# A nanobody against a Chloroflexota response regulator

The starting design is a nanobody that sits against a mostly helical surface of its target, a response regulator transcription factor from an unclassified Chloroflexota bacterium. All structures and binding effects described here are computed, and none has been measured.

Target sequence, possibly a single domain of the protein: MTMLRILVVEDDDAIRELLEFAFREAGHETIGAIDGQHALRLAMANQPDVVVMDLGLPIMSGPEFVMSWRAHLGTPGPPIVVISGRPDVMEVARGLDARAAFAKPFDIEVLVATVSQTQ

Starting nanobody: QLQLQESGPGLVKPSETLSLTCTVSGGSSTSSGYLWGWIRQPPGKGLEWIGHINSSRRTWYNPSLENRVTISVDTSKNQFSLKLSSVTAADTAVYYCARWDLRRFYQDHRGQGTLVTVSS

A model of the two together, with the target as the first chain:
């Protein structure tokens, strides 16, 4: 199993901590961000291998974060996995070319398996 | 037909503030679903992203510039602007304003660009 550096972008403390714990238990390194602006700074500083993000972030939405980050990179960047409680998650995932999309509530073991297979 | 046009001084002295305006025509600078912003290309180098502003006037900046950059919008004039303080020769570049489509995830419009030279 390849160790990944995973940026987890989620404003709900409980969900973010659950995700980080689950990825660390699977052998990965995690970086937690509470909003899109925080995520942007951390993504630029740490060069994550995969991003797992909530679409409905405060201050800077998930789509706004992705667009700003990709504008900085000049490329599509690493794989993005989206999570959302919204019914339009598949449309947004298609638009940003997401690796995968998960509706809330989600199966944590399936999410971890999906992210762990990202190369 | 949405069009973006940069305007402002082409010559700025070191330590002063570079100030540019982007005039939006054929559309609105406040439309949701878009980001507006600035990129630049220094001589002999690639494009560098400066920052974005959204319809709610929230801003995001390239961390290498964030201490010196302000992007703002004037809705009454259908314009958005860039201010870059404390300039040096390293800030000499062609500056472009642009729009990014948040649903399709690409830059769909860019101005023609304006050269700003920082020189004493």
């Amino acid at each position: 199993m390849t160790m990944l550096r995973i940026l987890v972008v989620e404003d709900d403390d409980a969900i973010r901590e659950l995700l980080e714990f689950a990825f660390r238990e699977a052998g990965h390194e995690t970086i937690g961000a509470i909003d899109g602006q925080h995520a942007l700074r951390l993504a630029m500083a740490n060069q994550p291998d995969v991003v797992v993000m909530d679409l409905g972030l405060p201050i800077m939405s998930g789509p706004e974060f992705v667009m700003s980050w990709r504008a900085h990179l000049g490329t599509p960047g690493p794989p993005i996995v989206v999570i959302s409680g919204r019914p339009d998650v598949m449309e947004v995932a298609r638009g940003l070319d997401a690796r995968a999309a998960f509706a809330k509530p989600f199966d944590i073991e399936v999410l971890v398996a999906t992210v762990s297979q990202t190369q | 037909q949405l069009q973006l046009q940069e305007s402002g001084p082409g010559l700025v002295k070191p330590s002063e503030t570079l100030s540019l305006t982007c005039t939006v025509s054929g559309g609105s600078s406040t439309s949701s679903g878009y980001l507006w912003g600035w990129i630049r290309q220094p001589p002999g180098k690639g494009l560098e992203w400066i920052g974005h502003i959204n319809s709610s006037r929230r801003t995001w900046y390239n961390p290498s510039l964030e201490n010196r950059v302000t992007i703002s919008v004037d809705t009454s004039k259908n314009q958005f602007s860039l201010k870059l303080s404390s300039v040096t020769a390293a800030d000499t570049a062609v500056y472009y304003c642009a729009r990014w489509d948040l649903r399709r995830f690409y830059q769909d419009h860019r101005g023609q660009g304006t050269l700003v030279t920082v020189s004493s």

Residues are numbered sequentially along each chain, without an antibody numbering scheme. The site centres on the target helix that includes P63 through H72. The nanobody's CDR3 places W100, L102 and F105 around target M67, while L35 of CDR1 rests against target E64. In CDR2, H52 and N54 form hydrogen bonds to target S68 and E64, respectively, and W60 lies against target Q37, L40, M60 and E64. The framework also takes part: its W49 covers target M44, S68, A71 and H72, its P63 meets target M44, and its E66 forms a salt bridge with target R41.

Each round makes one mutation in the parent sequence, meaning the best nanobody so far.

## Round 1: S29I

S29 lies in the binder's CDR1 and has no stable contact with the target. With isoleucine here, the design ranks far worse, and the parent sequence is kept. The variant cannot be placed reliably on the target. Contacts do not explain this, although a bulky, branched side chain may disturb the shape of the loop.

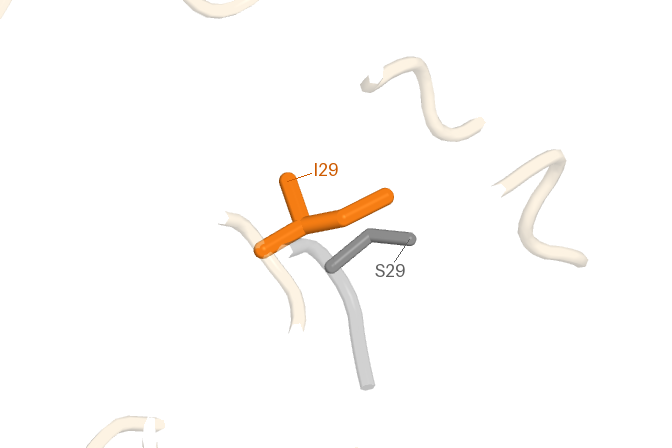
Binder mutation S29I, with the old side chain gray and the new one orange; target residues, blue in these close-ups, are too distant to appear here. Each close-up shows one of several predicted models, with close polar atoms joined by dashes; the description keeps to bonds found in a majority of the models.

## Round 2: F105L

F105 of CDR3 nestles among target P63, V66, M67, G95 and L96. The predicted effect of substituting leucine is strongly negative, so phenylalanine stays. No convincing binding arrangement emerges. Since both side chains are nonpolar, hydrophobic character alone appears insufficient for this patch.

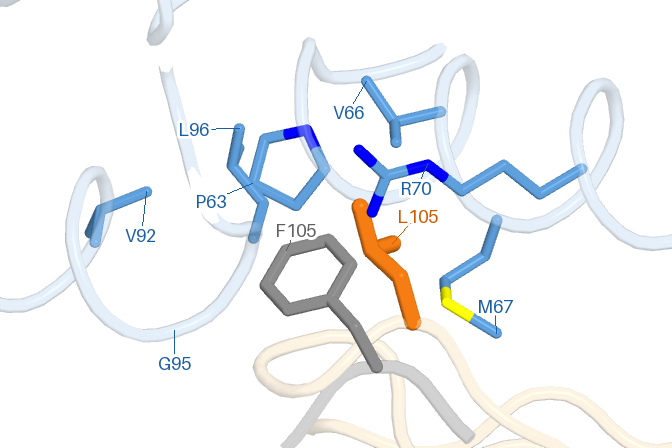
Binder mutation F105L, overlaid on the earlier design's pose, with target P63, V66, M67, R70, V92, G95 and L96.

## Round 3: S56E

Glutamate replaces S56, a CDR2 residue with no lasting hold on the target. The modelled interaction gets much stronger, and S56E enters the parent sequence. Binder E56 forms no persistent contact either, leaving the gain without a direct explanation. An effect on loop conformation or longer-range electrostatics is possible.

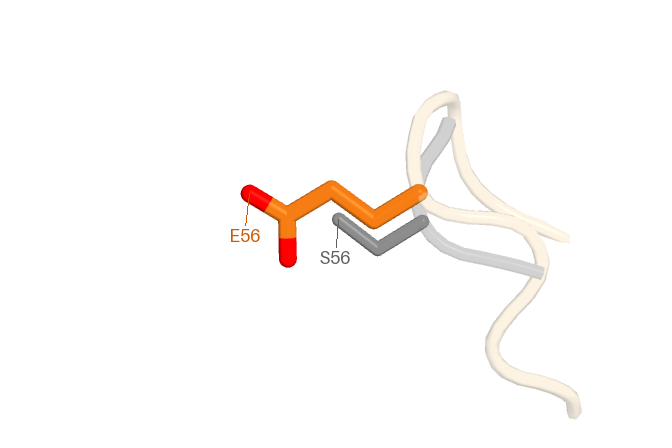
Binder mutation S56E, with no target residue near enough to draw.

## Round 4: R58D

In CDR2, R58 leans on target I59 and donates a hydrogen bond to its backbone. Reversing the charge with aspartate makes the design rank far worse, and the mutation is dropped. Binder D58 only grazes target I59, and the hydrogen bond is gone. Aspartate is short and cannot act as the donor, and its charge may also be unwelcome near an acidic target.

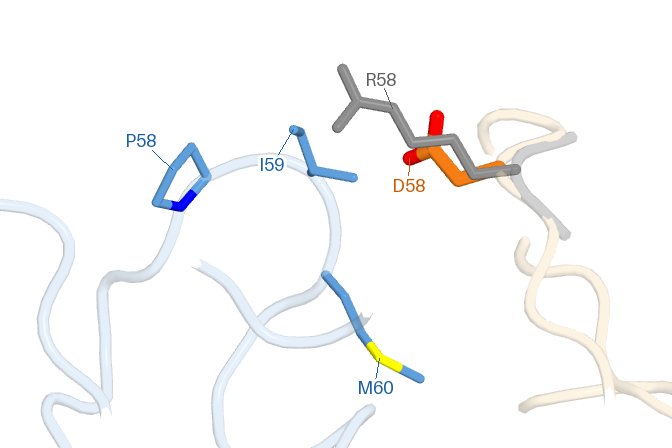
Binder mutation R58D beside target P58, I59 and M60.

## Round 5: Y106R

Y106 of CDR3, which just brushes target M67, becomes arginine. The predicted effect is positive, and Y106R joins S56E in the parent sequence. Arginine has the same marginal contact, so no new interaction accounts for the improvement. A flexible, charged side chain may simply suit the edge of the interface better than an aromatic ring.

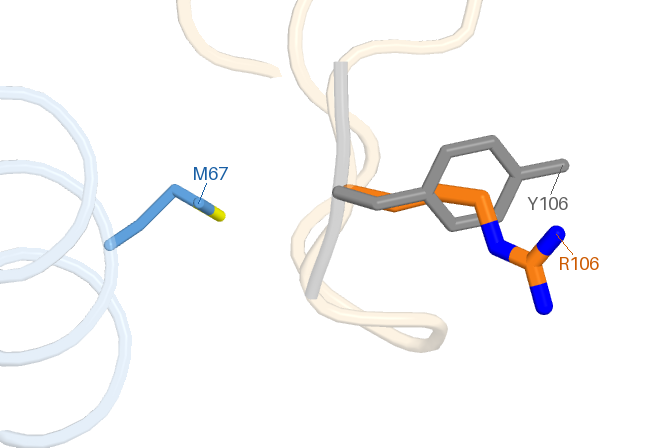
Binder mutation Y106R beside target M67.

## Round 6: R104G

R104, also in CDR3, makes only glancing contact with target G95. When glycine takes its place, the modelled interaction gets weaker, so arginine is retained. The faint contact remains, while binder N54 stops packing against target E64. Glycine may loosen CDR3 or remove a useful charge, and this mutation cannot separate the two.

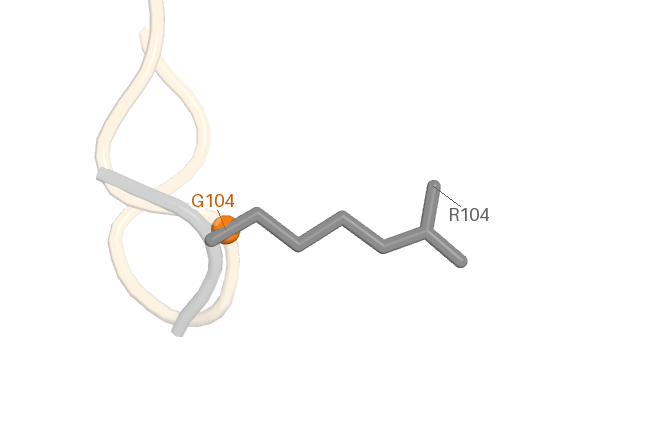
Binder mutation R104G, with no target residue in drawing range.

## Round 7: W60Y

In the parent sequence, W60 of CDR2 spans target L40, M60 and E64. The tyrosine variant ranks worse and is set aside. Binder Y60 still meets target M60 and E64 and adds a hydrogen bond to the latter, but it does not reach target L40. Packing between binder N54 and target E64 is also lost. The broad indole ring seems to be worth more here than the new polar contact.

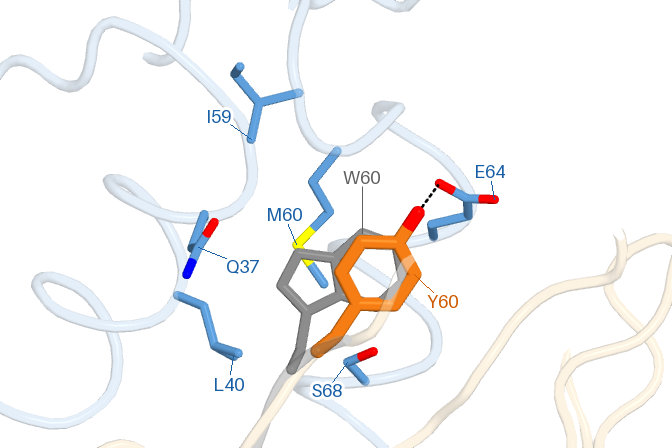
Binder mutation W60Y among target Q37, L40, I59, M60, E64 and S68.

## Round 8: L35E

L35 of CDR1 sits against target E64 and M67. Changing it to glutamate has a large negative predicted effect, and the parent sequence stands. The variant has no well-defined position on the target. A likely reason is the cost of burying a polar group where leucine fitted, perhaps compounded by repulsion from target E64.

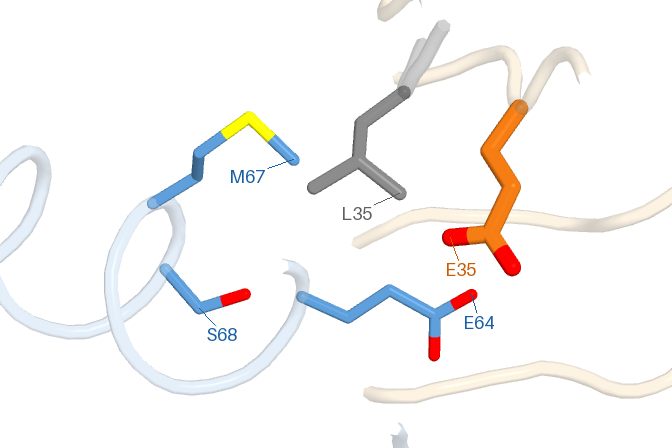
Binder mutation L35E with target E64, M67 and S68.

## Round 9: R57L

Leucine is substituted for R57, a CDR2 residue that does not consistently touch the target. This design ranks better, and R57L is carried forward with S56E and Y106R. Binder L57 likewise has no regular partner, and binder N54 loses its packing against target E64, so that packing is evidently not required for a better rank. The benefit is presumably indirect, as the contacts offer no reason for it.

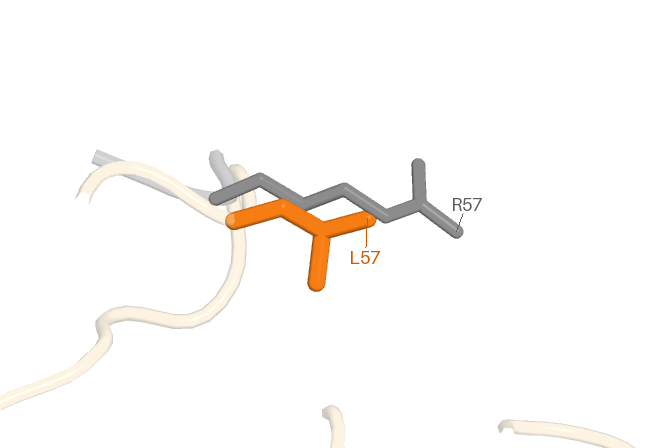
Binder mutation R57L, with no target residue close enough to show.

## Round 10: R104K

R104 of CDR3, lightly touching target G95, is exchanged for lysine. The predicted effect is essentially neutral, and the parent sequence keeps arginine. Lysine makes the same light contact, and binder N54 regains its packing against target E64. Taken with the glycine result, this suggests that a long, positively charged side chain is useful here and that either basic residue serves.

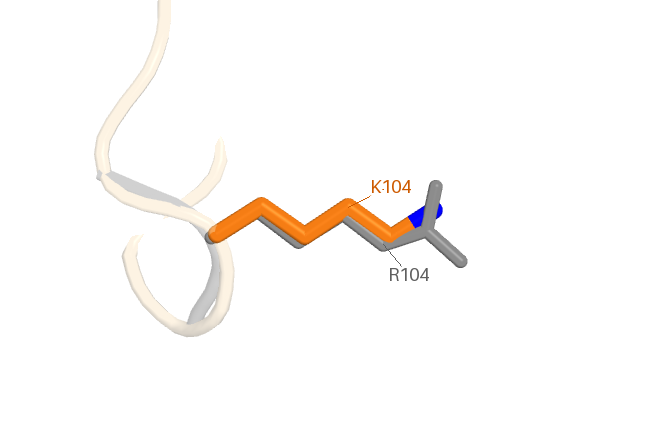
Binder mutation R104K, with no target residue near enough to appear.

## Round 11: F105L

Leucine replaces binder F105 in the updated parent sequence, where the ring still contacts target P63, V66, M67, G95 and L96. The modelled interaction again gets much weaker, and the mutation is discarded. This time the contacts can be read: leucine keeps target M67, G95 and L96 but loses P63 and V66, and binder L35 parts from target M67. The branched side chain apparently cannot cover the patch as the flat ring does.

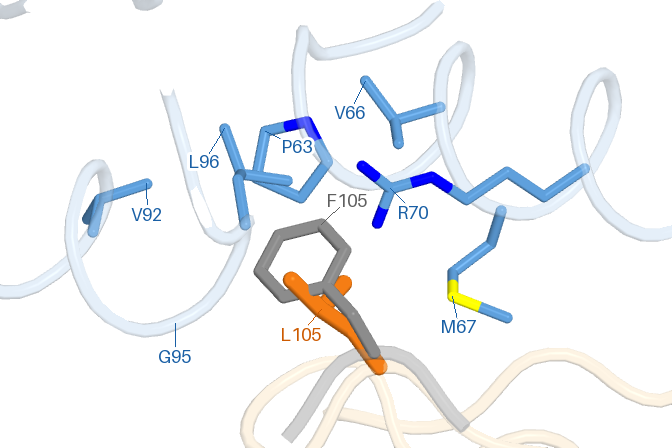
Binder mutation F105L among target P63, V66, M67, R70, V92, G95 and L96.

## Round 12: L35Q

Binder L35, resting on target E64 and M67, is changed to glutamine. The variant ranks far worse, so leucine remains. As with glutamate, no dependable model of the complex results. Because glutamine is neutral, charge repulsion cannot explain both outcomes, and the position more probably needs a nonpolar side chain.

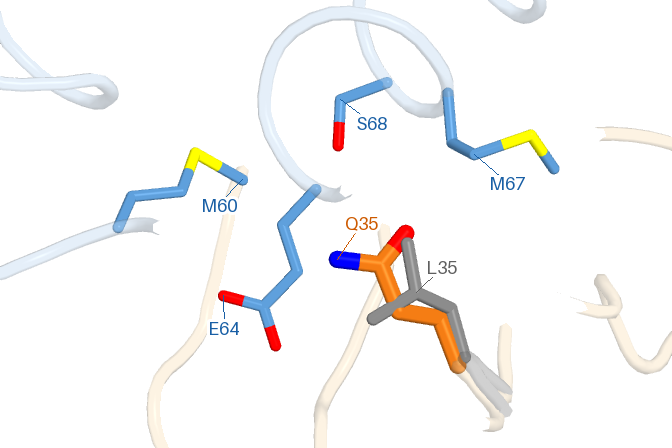
Binder mutation L35Q with target M60, E64, M67 and S68.

## Round 13: F105R

Arginine takes the place of binder F105 on the patch formed by target P63, V66, M67, G95 and L96. The predicted effect is strongly negative, leaving the parent sequence unchanged. How this variant would sit is uncertain. Its charged group would probably have to shed water against a surface that offers little in return.

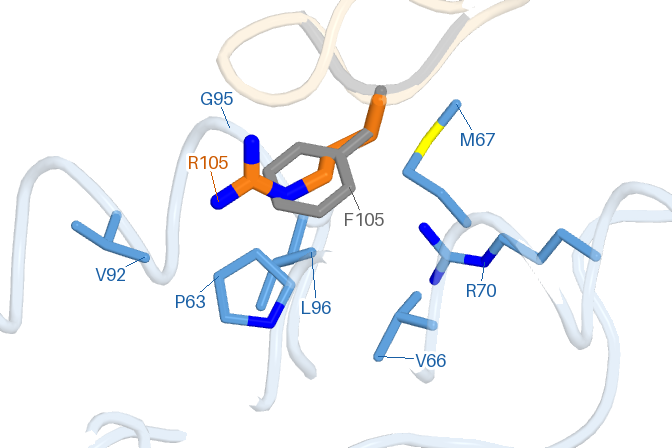
Binder mutation F105R with target P63, V66, M67, R70, V92, G95 and L96.

## Round 14: F105G

Glycine removes the side chain with which binder F105 touches target P63, V66, M67, G95 and L96. The design ranks worse and is not adopted. Binder G105 merely skims target M67 and G95, and binder L35 and W100 both lose their packing against target M67, suggesting that the ring supports neighbouring contacts. The penalty is nevertheless smaller than for leucine or arginine, so an empty space may be easier to accommodate than an ill-fitting side chain.

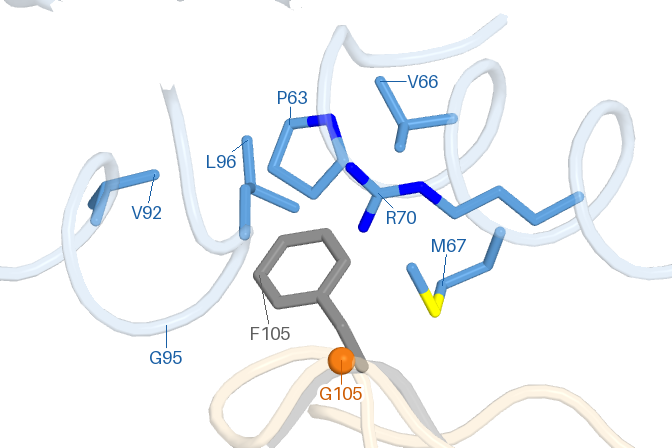
Binder mutation F105G with target P63, V66, M67, R70, V92, G95 and L96.

## Round 15: H52Y

H52 of CDR2 lies against target S68 and forms a hydrogen bond to it. With tyrosine in its place, the modelled interaction gets far weaker, and histidine is kept. No trustworthy bound arrangement is found. The longer tyrosine probably crowds the target helix and cannot put its hydroxyl where the histidine nitrogen was.

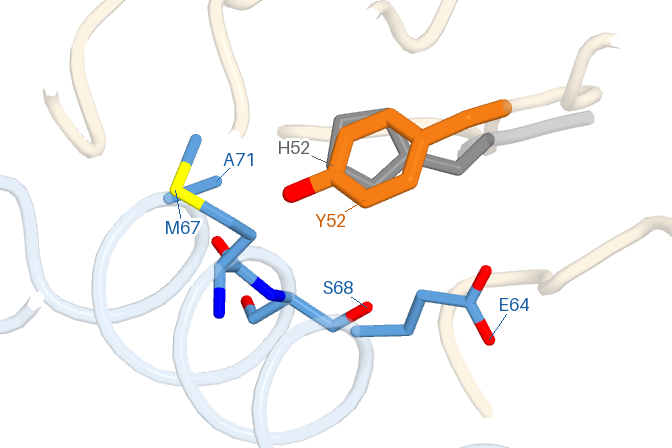
Binder mutation H52Y with target E64, M67, S68 and A71.

## Round 16: R58I

In the current parent sequence, binder R58 only brushes target I59. Isoleucine here has a negative predicted effect and is not carried forward. It touches target I59 just as lightly, so the contacts do not account for the drop. Loss of the positive charge is a plausible cause, consistent with the larger penalty for aspartate.

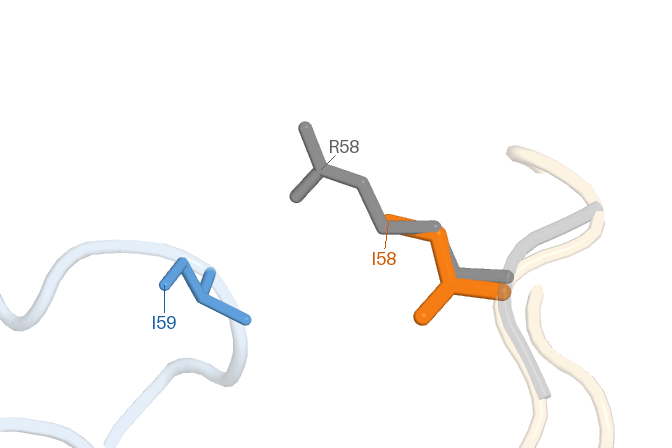
Binder mutation R58I beside target I59.

## Round 17: F105Q

Binder F105, set against target P63, V66, M67, G95 and L96, becomes glutamine. The modelled interaction gets weaker, and phenylalanine is retained. Glutamine forms hydrogen bonds to the backbone of target P63 and M67 and lies against target M67 and L96, while binder H52 gains contact with target M67. These interactions may partly offset the loss of the ring, which would explain why glutamine costs less than leucine or arginine.

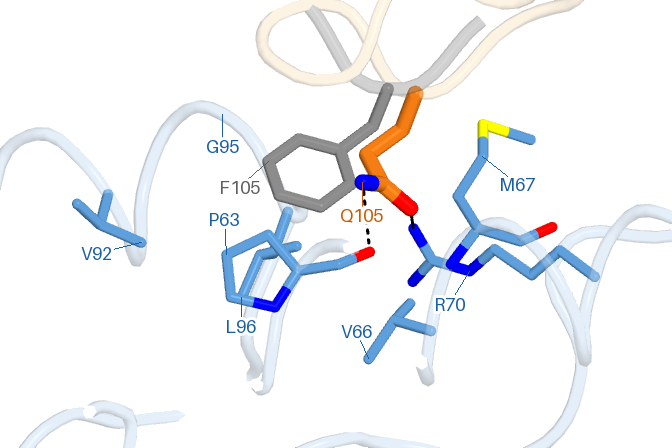
Binder mutation F105Q among target P63, V66, M67, R70, V92, G95 and L96.

## Round 18: R58W

Tryptophan replaces binder R58, which has only a faint contact with target I59. The result ranks worse, and arginine stays. The indole does settle against target I59, but that closer contact brings no net gain. Aspartate, isoleucine and tryptophan all remove the positive charge, which may matter more here than packing.

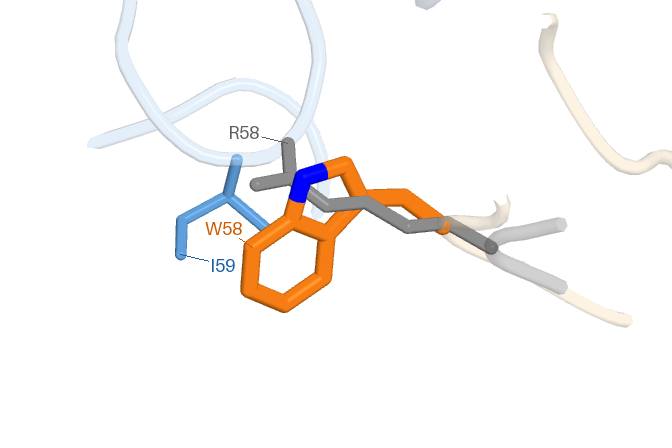
Binder mutation R58W beside target I59.

## The best design

The best design carries S56E, R57L and Y106R. It ranks far better than the start, and its interface is predicted with confidence.

Final nanobody: QLQLQESGPGLVKPSETLSLTCTVSGGSSTSSGYLWGWIRQPPGKGLEWIGHINSELRTWYNPSLENRVTISVDTSKNQFSLKLSSVTAADTAVYYCARWDLRRFRQDHRGQGTLVTVSS

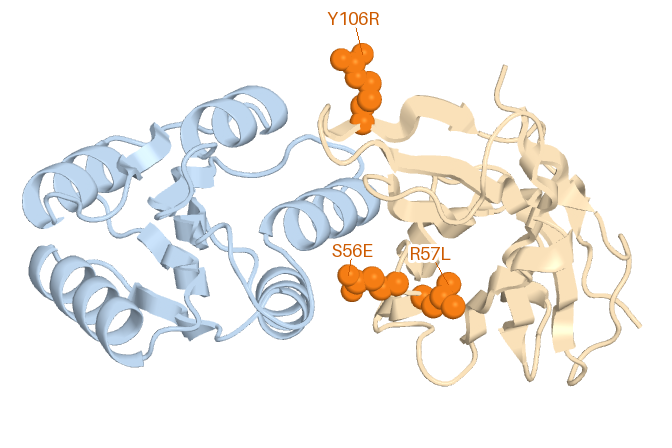
The final complex, with the target pale blue, the binder pale orange, and the side chains changed by S56E, R57L and Y106R as orange spheres.

## What this target wants from a binder

The predictions favor a nonpolar cluster around target M67, made of binder L35, W100, L102 and F105. Phenylalanine at 105 outranks every alternative tried, apparently because its ring covers target P63 and V66 as well as G95 and L96. They also favor leucine at binder position 35, a compact histidine at 52 to hydrogen-bond with target S68, and a broad tryptophan at 60, which in the final model lies on target M60 and E64 and bonds to S68. Binder W49, N54, P63 and E66 complete the modelled interface, although, like W100 and L102, they are untested by mutation.

Around this core, the predictions favor glutamate at binder position 56, leucine at 57, arginine at 58 and 106, and arginine or lysine at 104. All the gains come at positions with little or no target contact, and they follow no simple rule of net charge. The changes predicted to be worth avoiding are a polar residue at 35, tyrosine at 52 or 60, isoleucine at 29, glycine at 104, loss of the ring at 105, and loss or especially reversal of the charge at 58.